# Side-chain substitutions in a nanobody modelled against a Streptomyces tail assembly chaperone

The site on this Streptomyces tail assembly chaperone posed a problem of mixed chemistry. Its largely helical surface placed methionine, isoleucine, leucine and phenylalanine among charged and amide side chains, so a binder had to cover nonpolar groups while leaving polar ones with water or a hydrogen-bonding partner. All structures were computed, and every outcome came from a predicted interface score rather than a measurement.

Target sequence: MAILDFKALLAEAEKAPALELKGLKGETIKLRRFENLPGADFKSVLKYIDIIQSEKVSEEGKIDAMDKCLVAAADKKDGLRDALDKLPMSARNQVFTAWMEEGEAGNS

Starting nanobody: QLQLVESGGGLVQAGGSMRLSCAASGSIRHHLMGWHRQAPGKQRELVAAILLIVTTYDDSVKGRFTISRDNTKNTVYLQMNSLKVEDTAVYYCARLDWITNEPDYWGQGTQVTVSS

Modelled complex:
Amino acid sequence: MAILDFKALLAEAEKAPALELKGLKGETIKLRRFENLPGADFKSVLKYIDIIQSEKVSEEGKIDAMDKCLVAAADKKDGLRDALDKLPMSARNQVFTAWMEEGEAGNS
Amino acid sequence: QLQLVESGGGLVQAGGSMRLSCAASGSIRHHLMGWHRQAPGKQRELVAAILLIVTTYDDSVKGRFTISRDNTKNTVYLQMNSLKVEDTAVYYCARLDWITNEPDYWGQGTQVTVSS
Repeated sequence: MAILDFKALLAEAEKAPALELKGLKGETIKLRRFENLPGADFKSVLKYIDIIQSEKVSEEGKIDAMDKCLVAAADKKDGLRDALDKLPMSARNQVFTAWMEEGEAGNS
Repeated sequence: QLQLVESGGGLVQAGGSMRLSCAASGSIRHHLMGWHRQAPGKQRELVAAILLIVTTYDDSVKGRFTISRDNTKNTVYLQMNSLKVEDTAVYYCARLDWITNEPDYWGQGTQVTVSS
């Protein structure tokens, strides 16, 4: 009989983050892989991806949605939000692009 | 230099189905990909787009067309069902910039002709 232990499943999901960021105060912020997002964070990411691909949303609105995807993926959400608030749009886009490239490549 | 090559177009009767393929020369896994079409005398228009698993469709094709992709084959698909004569167009695959939604790479297109 197979037994599934939720604590073990959670621990396994956190072993290999998609991306590690050095926060502005030197802290490590880990961004989870897309397939390792908790269910609530996964739903948030899908909502914001829909906004990102919309032709009706301004560039600033898309960058804000990208920030929200990153925060949903982060282990230290408040720290990441504070850091993103101090970064220009080009840098925030760069972080999002890196997360997308690493988050979907979990089996490479 | 990403290259996109469409295939699968042709002649089909109204009410029929057809599947288009777009083979990419590089990874499309992390990119906003779209299908556009250009009917005779009209401007090119976005038909469907996909980023991650999230899809969006023009209202004129919603419920009839399905965009999908296979990242291991670097290929995007457009499944077209319940085809109408007004779906007649050259269909183009594109990679879109996330911020502007402007295509930065286009395929050469494949003709779809729907006869009554």

Residues were numbered sequentially along each chain, without an antibody scheme. Each candidate was made from and compared with the reference, the best design up to that point.

## 1. Asparagine in place of His30

With asparagine in place of His30 in CDR1, the candidate was far superior to the starting design by the score and became the reference. Histidine had packed against and hydrogen-bonded to both target Met100, at its backbone, and target Glu104. Asparagine kept only the Met100 interactions.

Binder His31 gained packing and a hydrogen bond with target Glu101, and binder Leu51 reached target Ile52, although some contacts with target Leu46, Gln53 and Glu55 were lost. The smaller amide may have let the loop settle more comfortably against the helix.

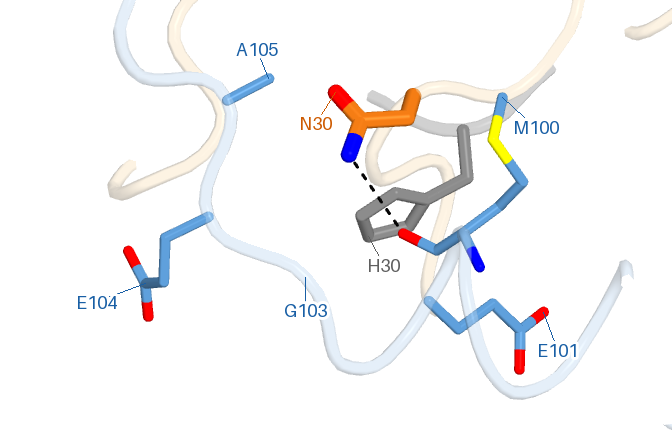
Binder His30 (gray) and its replacement asparagine (orange) are shown with target Met100, Glu101 and Glu104 (blue). Here and below, any dashes link polar atoms that lie close in one sampled model; a bond that most other predictions lack is treated as absent in the text.

## 2. Histidine in place of Thr56

Histidine in place of Thr56 in CDR2 was far inferior by the score. Threonine had only grazed target Gln53, and histidine held no lasting contact. Binder His31 switched from target Glu101 to Glu104, while binder Asn30 gained packing with target Phe34 and Glu104. The ring may have fitted poorly, but losing so marginal a contact hardly explained so large a decline.

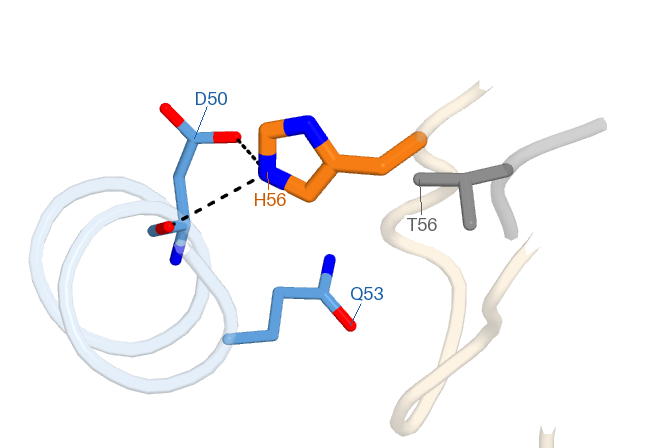
Histidine in place of binder Thr56 is shown with target Asp50 and Gln53.

## 3. Leucine in place of Ile99

Leucine in place of Ile99 in CDR3 left the score essentially unchanged, and the reference stood. Isoleucine had contacted target Glu59, Ile63, Met66 and Asn93, with a backbone hydrogen bond to target Lys62. Its isomer retained only the Glu59 and Ile63 packing. Gains elsewhere, including a hydrogen bond from binder Ser27 to target Glu104, may have compensated.

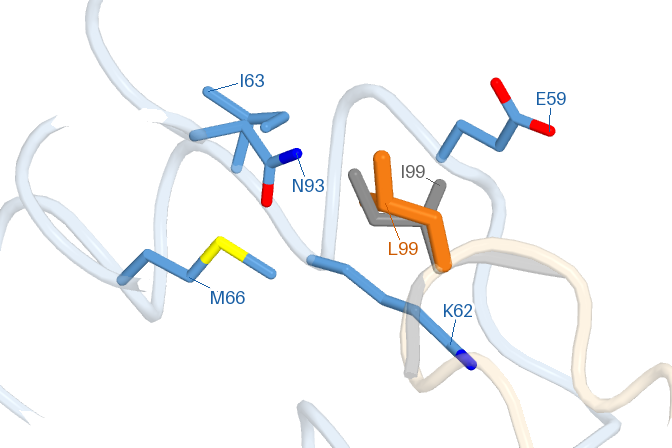
Leucine in place of binder Ile99 is shown with target Glu59, Lys62, Ile63, Met66 and Asn93.

## 4. Valine in place of Ile50

The candidate with valine in place of Ile50 in CDR2 was comparable to the reference by the score and was not kept. Neither residue engaged the target consistently, which probably made the loss of one carbon unimportant.

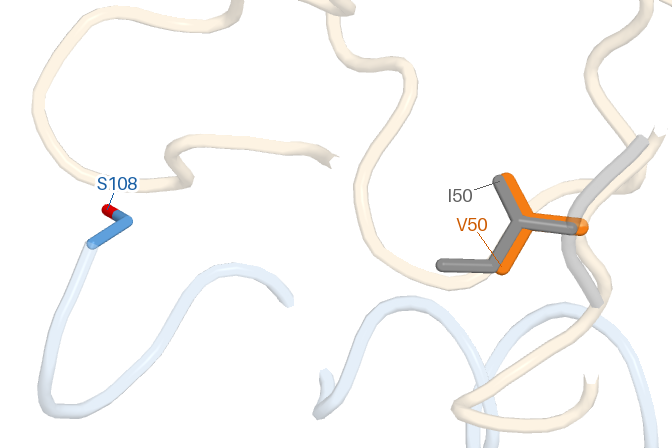
Valine in place of binder Ile50 is shown with target Ser108.

## 5. Asparagine in place of Thr56

Asparagine in place of Thr56 scored about level with the reference, which was retained. The amide turned a faint contact with target Gln53 into a hydrogen bond. Such a bond may have yielded little because both groups could otherwise bond to water.

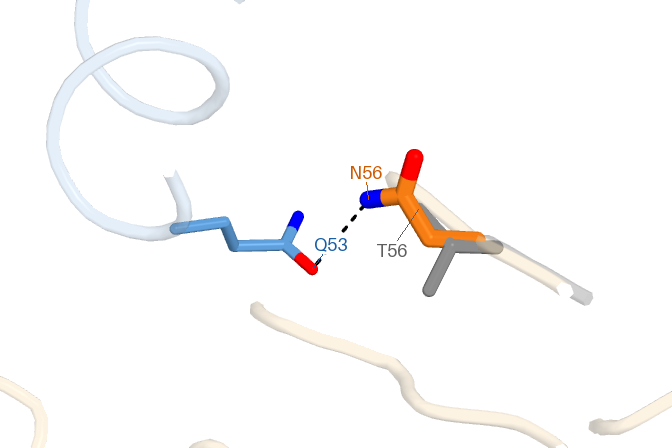
Asparagine in place of binder Thr56 is shown with target Gln53.

## 6. Leucine in place of Val54

Leucine in place of Val54 in CDR2 made the design far inferior by the score. Valine had rested against target Ile49, whereas the variant could not be placed reliably on the target. Both residues being hydrophobic, the extra length or altered branching was the likely difficulty.

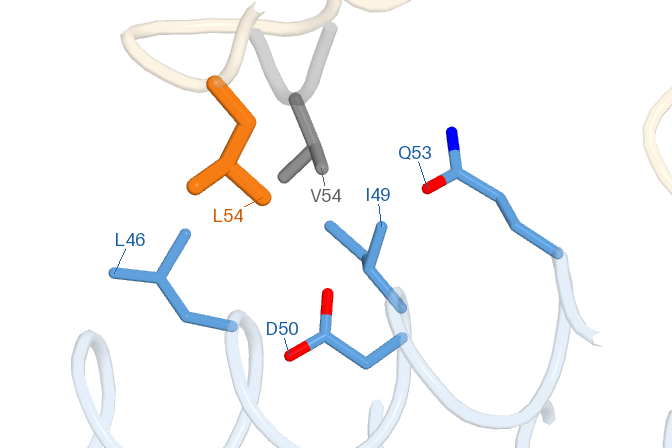
Leucine in place of binder Val54 is shown with target Leu46, Ile49, Asp50 and Gln53.

## 7. Valine in place of Leu51

With valine in place of Leu51 in CDR2, the score was far inferior to that of the reference. Leucine had spanned target Ile49, Ile52 and Gln53, and no dependable arrangement emerged without it. The shorter valine may have been unable to reach across this stretch of helix.

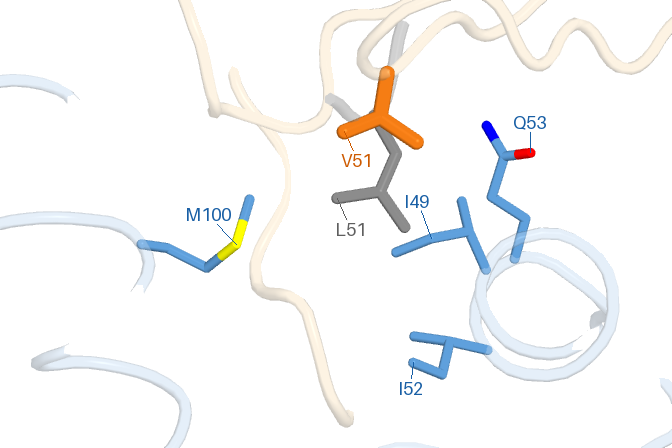
Valine in place of binder Leu51 is shown with target Ile49, Ile52, Gln53 and Met100.

## 8. Methionine in place of Ile53

Methionine in place of Ile53 in CDR2 was inferior by the score. Isoleucine had lain against target Phe34 and Leu46; methionine kept the latter but exchanged Phe34 for target Phe42. Binder His31 also moved from target Glu101 to Glu104. A flexible, unbranched chain may have filled this nonpolar patch less snugly.

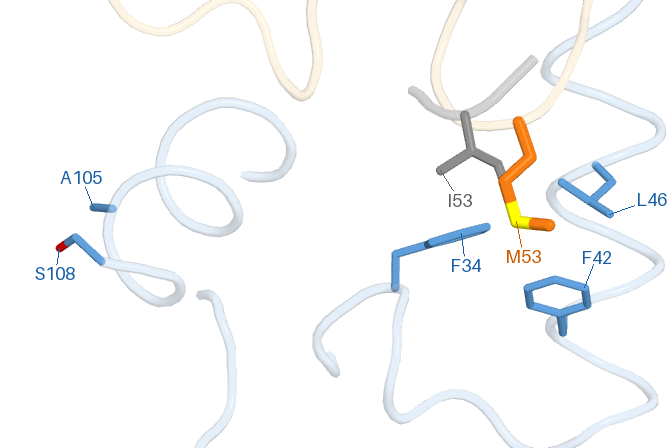
Methionine in place of binder Ile53 is shown with target Phe34, Phe42 and Leu46.

## 9. Lysine in place of Leu52

Lysine in place of Leu52 in CDR2 gave a candidate far inferior by the score. Leucine had nestled among target Phe34, Ile49 and Met100, and the variant's position was left uncertain. These nonpolar neighbours presumably offered too little to repay stripping water from a charged amine.

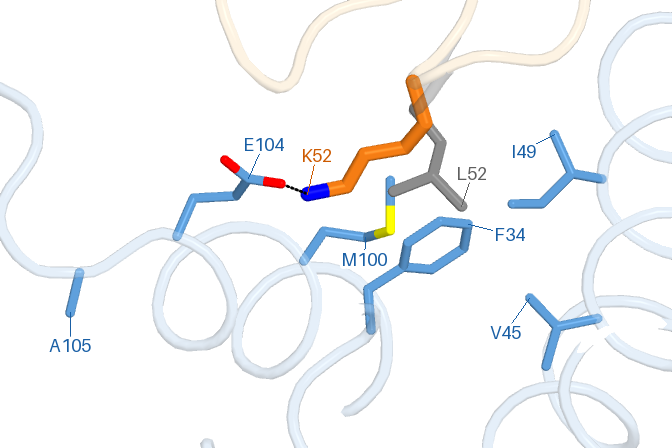
Lysine in place of binder Leu52 is shown with target Phe34, Val45, Ile49 and Met100.

## 10. Substitutions at positions 29, 98, 99 and 101

This candidate carried serine in place of Arg29, phenylalanine in place of Trp98, valine in place of Ile99 and arginine in place of Asn101. By the score it was far inferior, and no reliable complex was predicted.

In the reference, binder Arg29 formed a salt bridge with target Glu104. Binder Trp98 covered target Met66, Phe96, Thr97 and Met100 and hydrogen-bonded to target Asn93, while binder Asn101 bonded to target Lys62 and the backbone of target Gln53. Smaller side chains at 98 and 99, or a positive charge near that lysine, could have been harmful, but no cause was isolated.

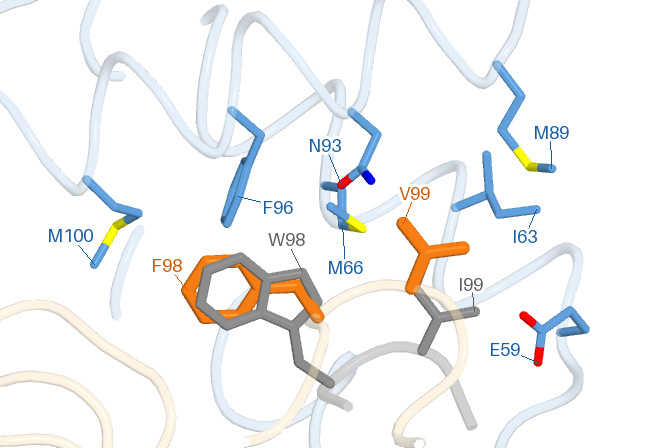
Phenylalanine in place of binder Trp98 and valine in place of Ile99 are shown with target Ile63, Met66, Phe96 and Met100.

## 11. Substitutions at positions 29, 30, 52 and 98

Serine in place of Arg29, histidine in place of Asn30, serine in place of Leu52 and phenylalanine in place of Trp98 were together far inferior by the score. The model was too uncertain to assign new contacts. The set reversed the substitution of candidate 1 and altered residues that surrounded target Met100, so several effects may have accumulated.

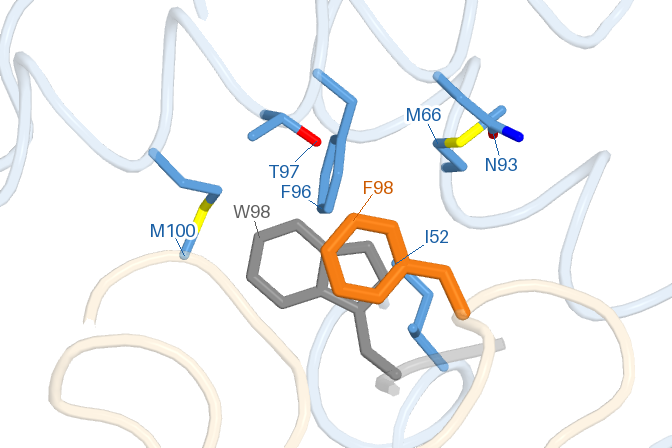
Phenylalanine in place of binder Trp98 is shown with target Met66, Asn93, Phe96, Thr97 and Met100.

## 12. Substitutions at positions 30, 52, 56 and 101

Tyrosine in place of Asn30 was combined with alanine in place of Leu52, asparagine in place of Thr56 and glycine in place of Asn101. The result was far inferior by the score and lacked a credible placement. Tyrosine may have crowded target Met100, alanine offered little surface to target Phe34 and Ile49, and glycine had no side chain for target Lys62. Only Asn56 had been tried alone, with no appreciable effect.

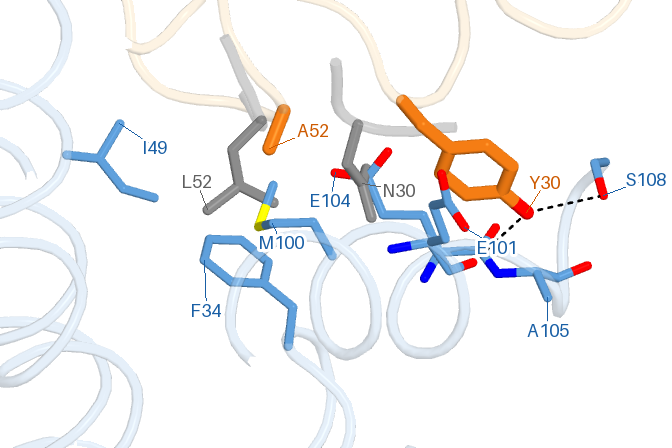
Tyrosine in place of binder Asn30 and alanine in place of Leu52 are shown with target Phe34, Ile49, Met100 and Glu104.

## 13. Substitutions at positions 32, 52, 54 and 99

With phenylalanine in place of Leu32, tyrosine in place of Leu52, leucine in place of Val54 and proline in place of Ile99, the design was far inferior by the score. Its orientation on the target remained unresolved. Binder Leu32 had merely brushed target Gln53, whereas Leu54 had caused a large decline alone. Tyrosine might also have overfilled the space beside target Ile49, and proline might have disturbed the backbone hydrogen bond to target Lys62.

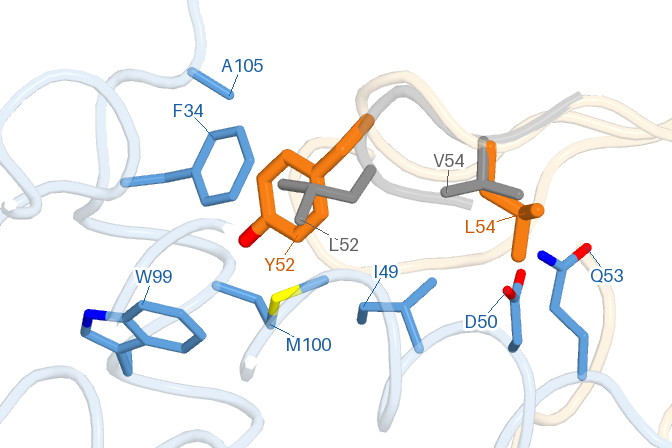
Tyrosine in place of binder Leu52 and leucine in place of Val54 are shown with target Phe34, Ile49, Asp50 and Met100, with the variant laid onto the earlier design's pose.

## 14. Substitutions at positions 52, 98, 99 and 101

Serine in place of Leu52, phenylalanine in place of Trp98, valine in place of Ile99 and glycine in place of Asn101 produced a far inferior score. No trustworthy interface was obtained. Every substitution shrank a contacting residue, probably reducing both coverage of target Ile49, Met66 and Met100 and hydrogen bonding nearby, though the contributions could not be separated.

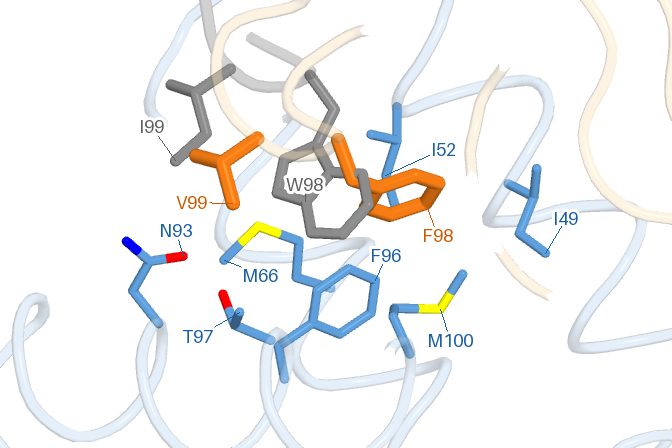
Phenylalanine in place of binder Trp98 and valine in place of Ile99 are shown with target Ile52, Met66, Asn93, Phe96 and Met100.

## 15. Tryptophan in place of Arg29

Tryptophan in place of Arg29 in CDR1 was far inferior by the score. Arginine had packed against target Glu101 and paired with the charge of target Glu104. The indole instead lay against target Phe34 and Glu104, and binder His31 lost its hold on target Glu101. A bulky, largely nonpolar ring may have suited this acidic region poorly.

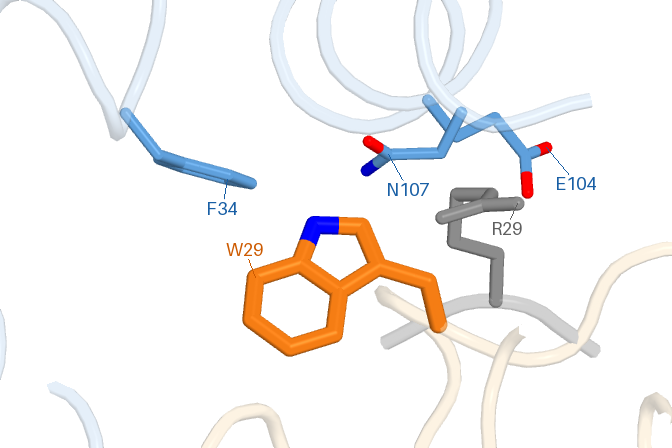
Tryptophan in place of binder Arg29 is shown with target Phe34, Glu104 and Asn107, with the old binder laid onto the new pose.

## 16. Substitutions at positions 28, 29, 56 and 99

This candidate carried valine in place of Ile28, serine in place of Arg29, asparagine in place of Thr56 and leucine in place of Ile99. It was superior by the score and became the reference.

Binder Val28 lightly touched target Glu104, where isoleucine had made no steady contact. Binder Ser29 gave up the salt bridge and hydrogen-bonded to target Asn107, while binder Asn30 and His31 gained hydrogen bonds to target Glu104. Binder Asn56 rested on target Gln53, and binder Leu99 again kept only target Glu59 and Ile63. Those two substitutions had been neutral singly, which suggested a benefit from the rearranged CDR1, but no individual substitution could be credited.

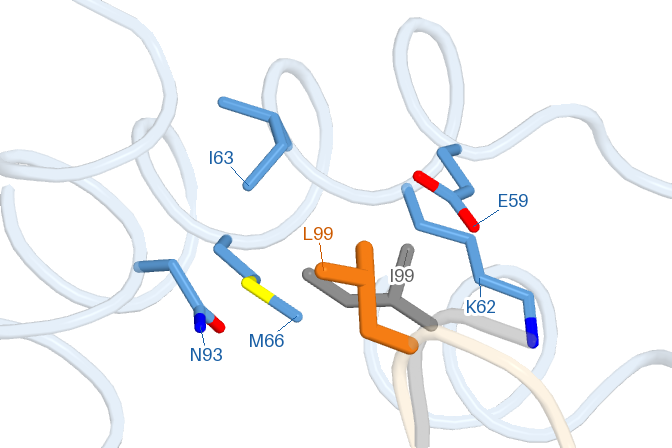
Leucine in place of binder Ile99 is shown among target Glu59, Lys62, Ile63, Met66 and Asn93.

## The highest-ranked design

Candidate 16 ranked best overall and was far superior to the starting design by the score, with a moderately confident predicted interface. It carried Asn30 from candidate 1 together with Val28, Ser29, Asn56 and Leu99.

Final sequence: QLQLVESGGGLVQAGGSMRLSCAASGSVSNHLMGWHRQAPGKQRELVAAILLIVTNYDDSVKGRFTISRDNTKNTVYLQMNSLKVEDTAVYYCARLDWLTNEPDYWGQGTQVTVSS

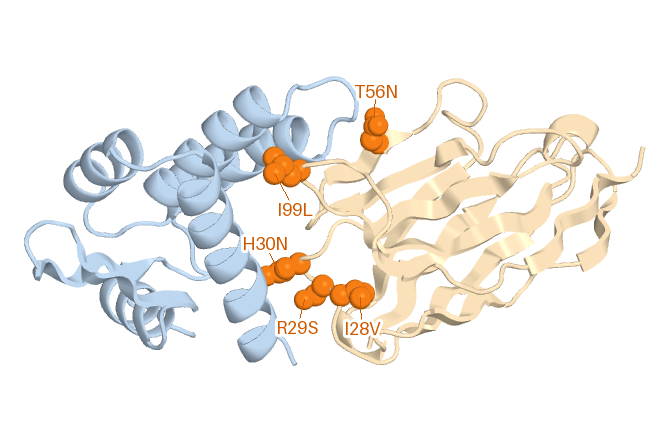
The final complex is shown with the target in pale blue, the binder in pale orange and the side chains that differ from the start as orange spheres.

## What the predictions favored at this site

The predictions favored closely fitted aliphatic side chains in CDR2: Leu51, Leu52, Ile53 and Val54, set against target Phe34, Leu46, Ile49 and Met100. In CDR3, Trp98 covered the patch around target Met66 and Phe96, either isoleucine or leucine served at 99, and Asn101 bonded to target Gln53 and Lys62. Binder Trp98 and Asn101 were replaced only in combinations, so their importance remained an inference.

Near target Met100, Glu104 and Asn107, the predictions favored compact hydrogen-bonding residues in CDR1, most clearly asparagine at 30. Serine at 29 was compatible with the best design, so a salt bridge there was not essential. Threonine or asparagine suited binder position 56.

The binder changes to avoid, according to the predictions, were tryptophan at 29, histidine at 30 or 56, a shorter valine at 51, a charged lysine at 52, a flexible methionine at 53 and a longer leucine at 54.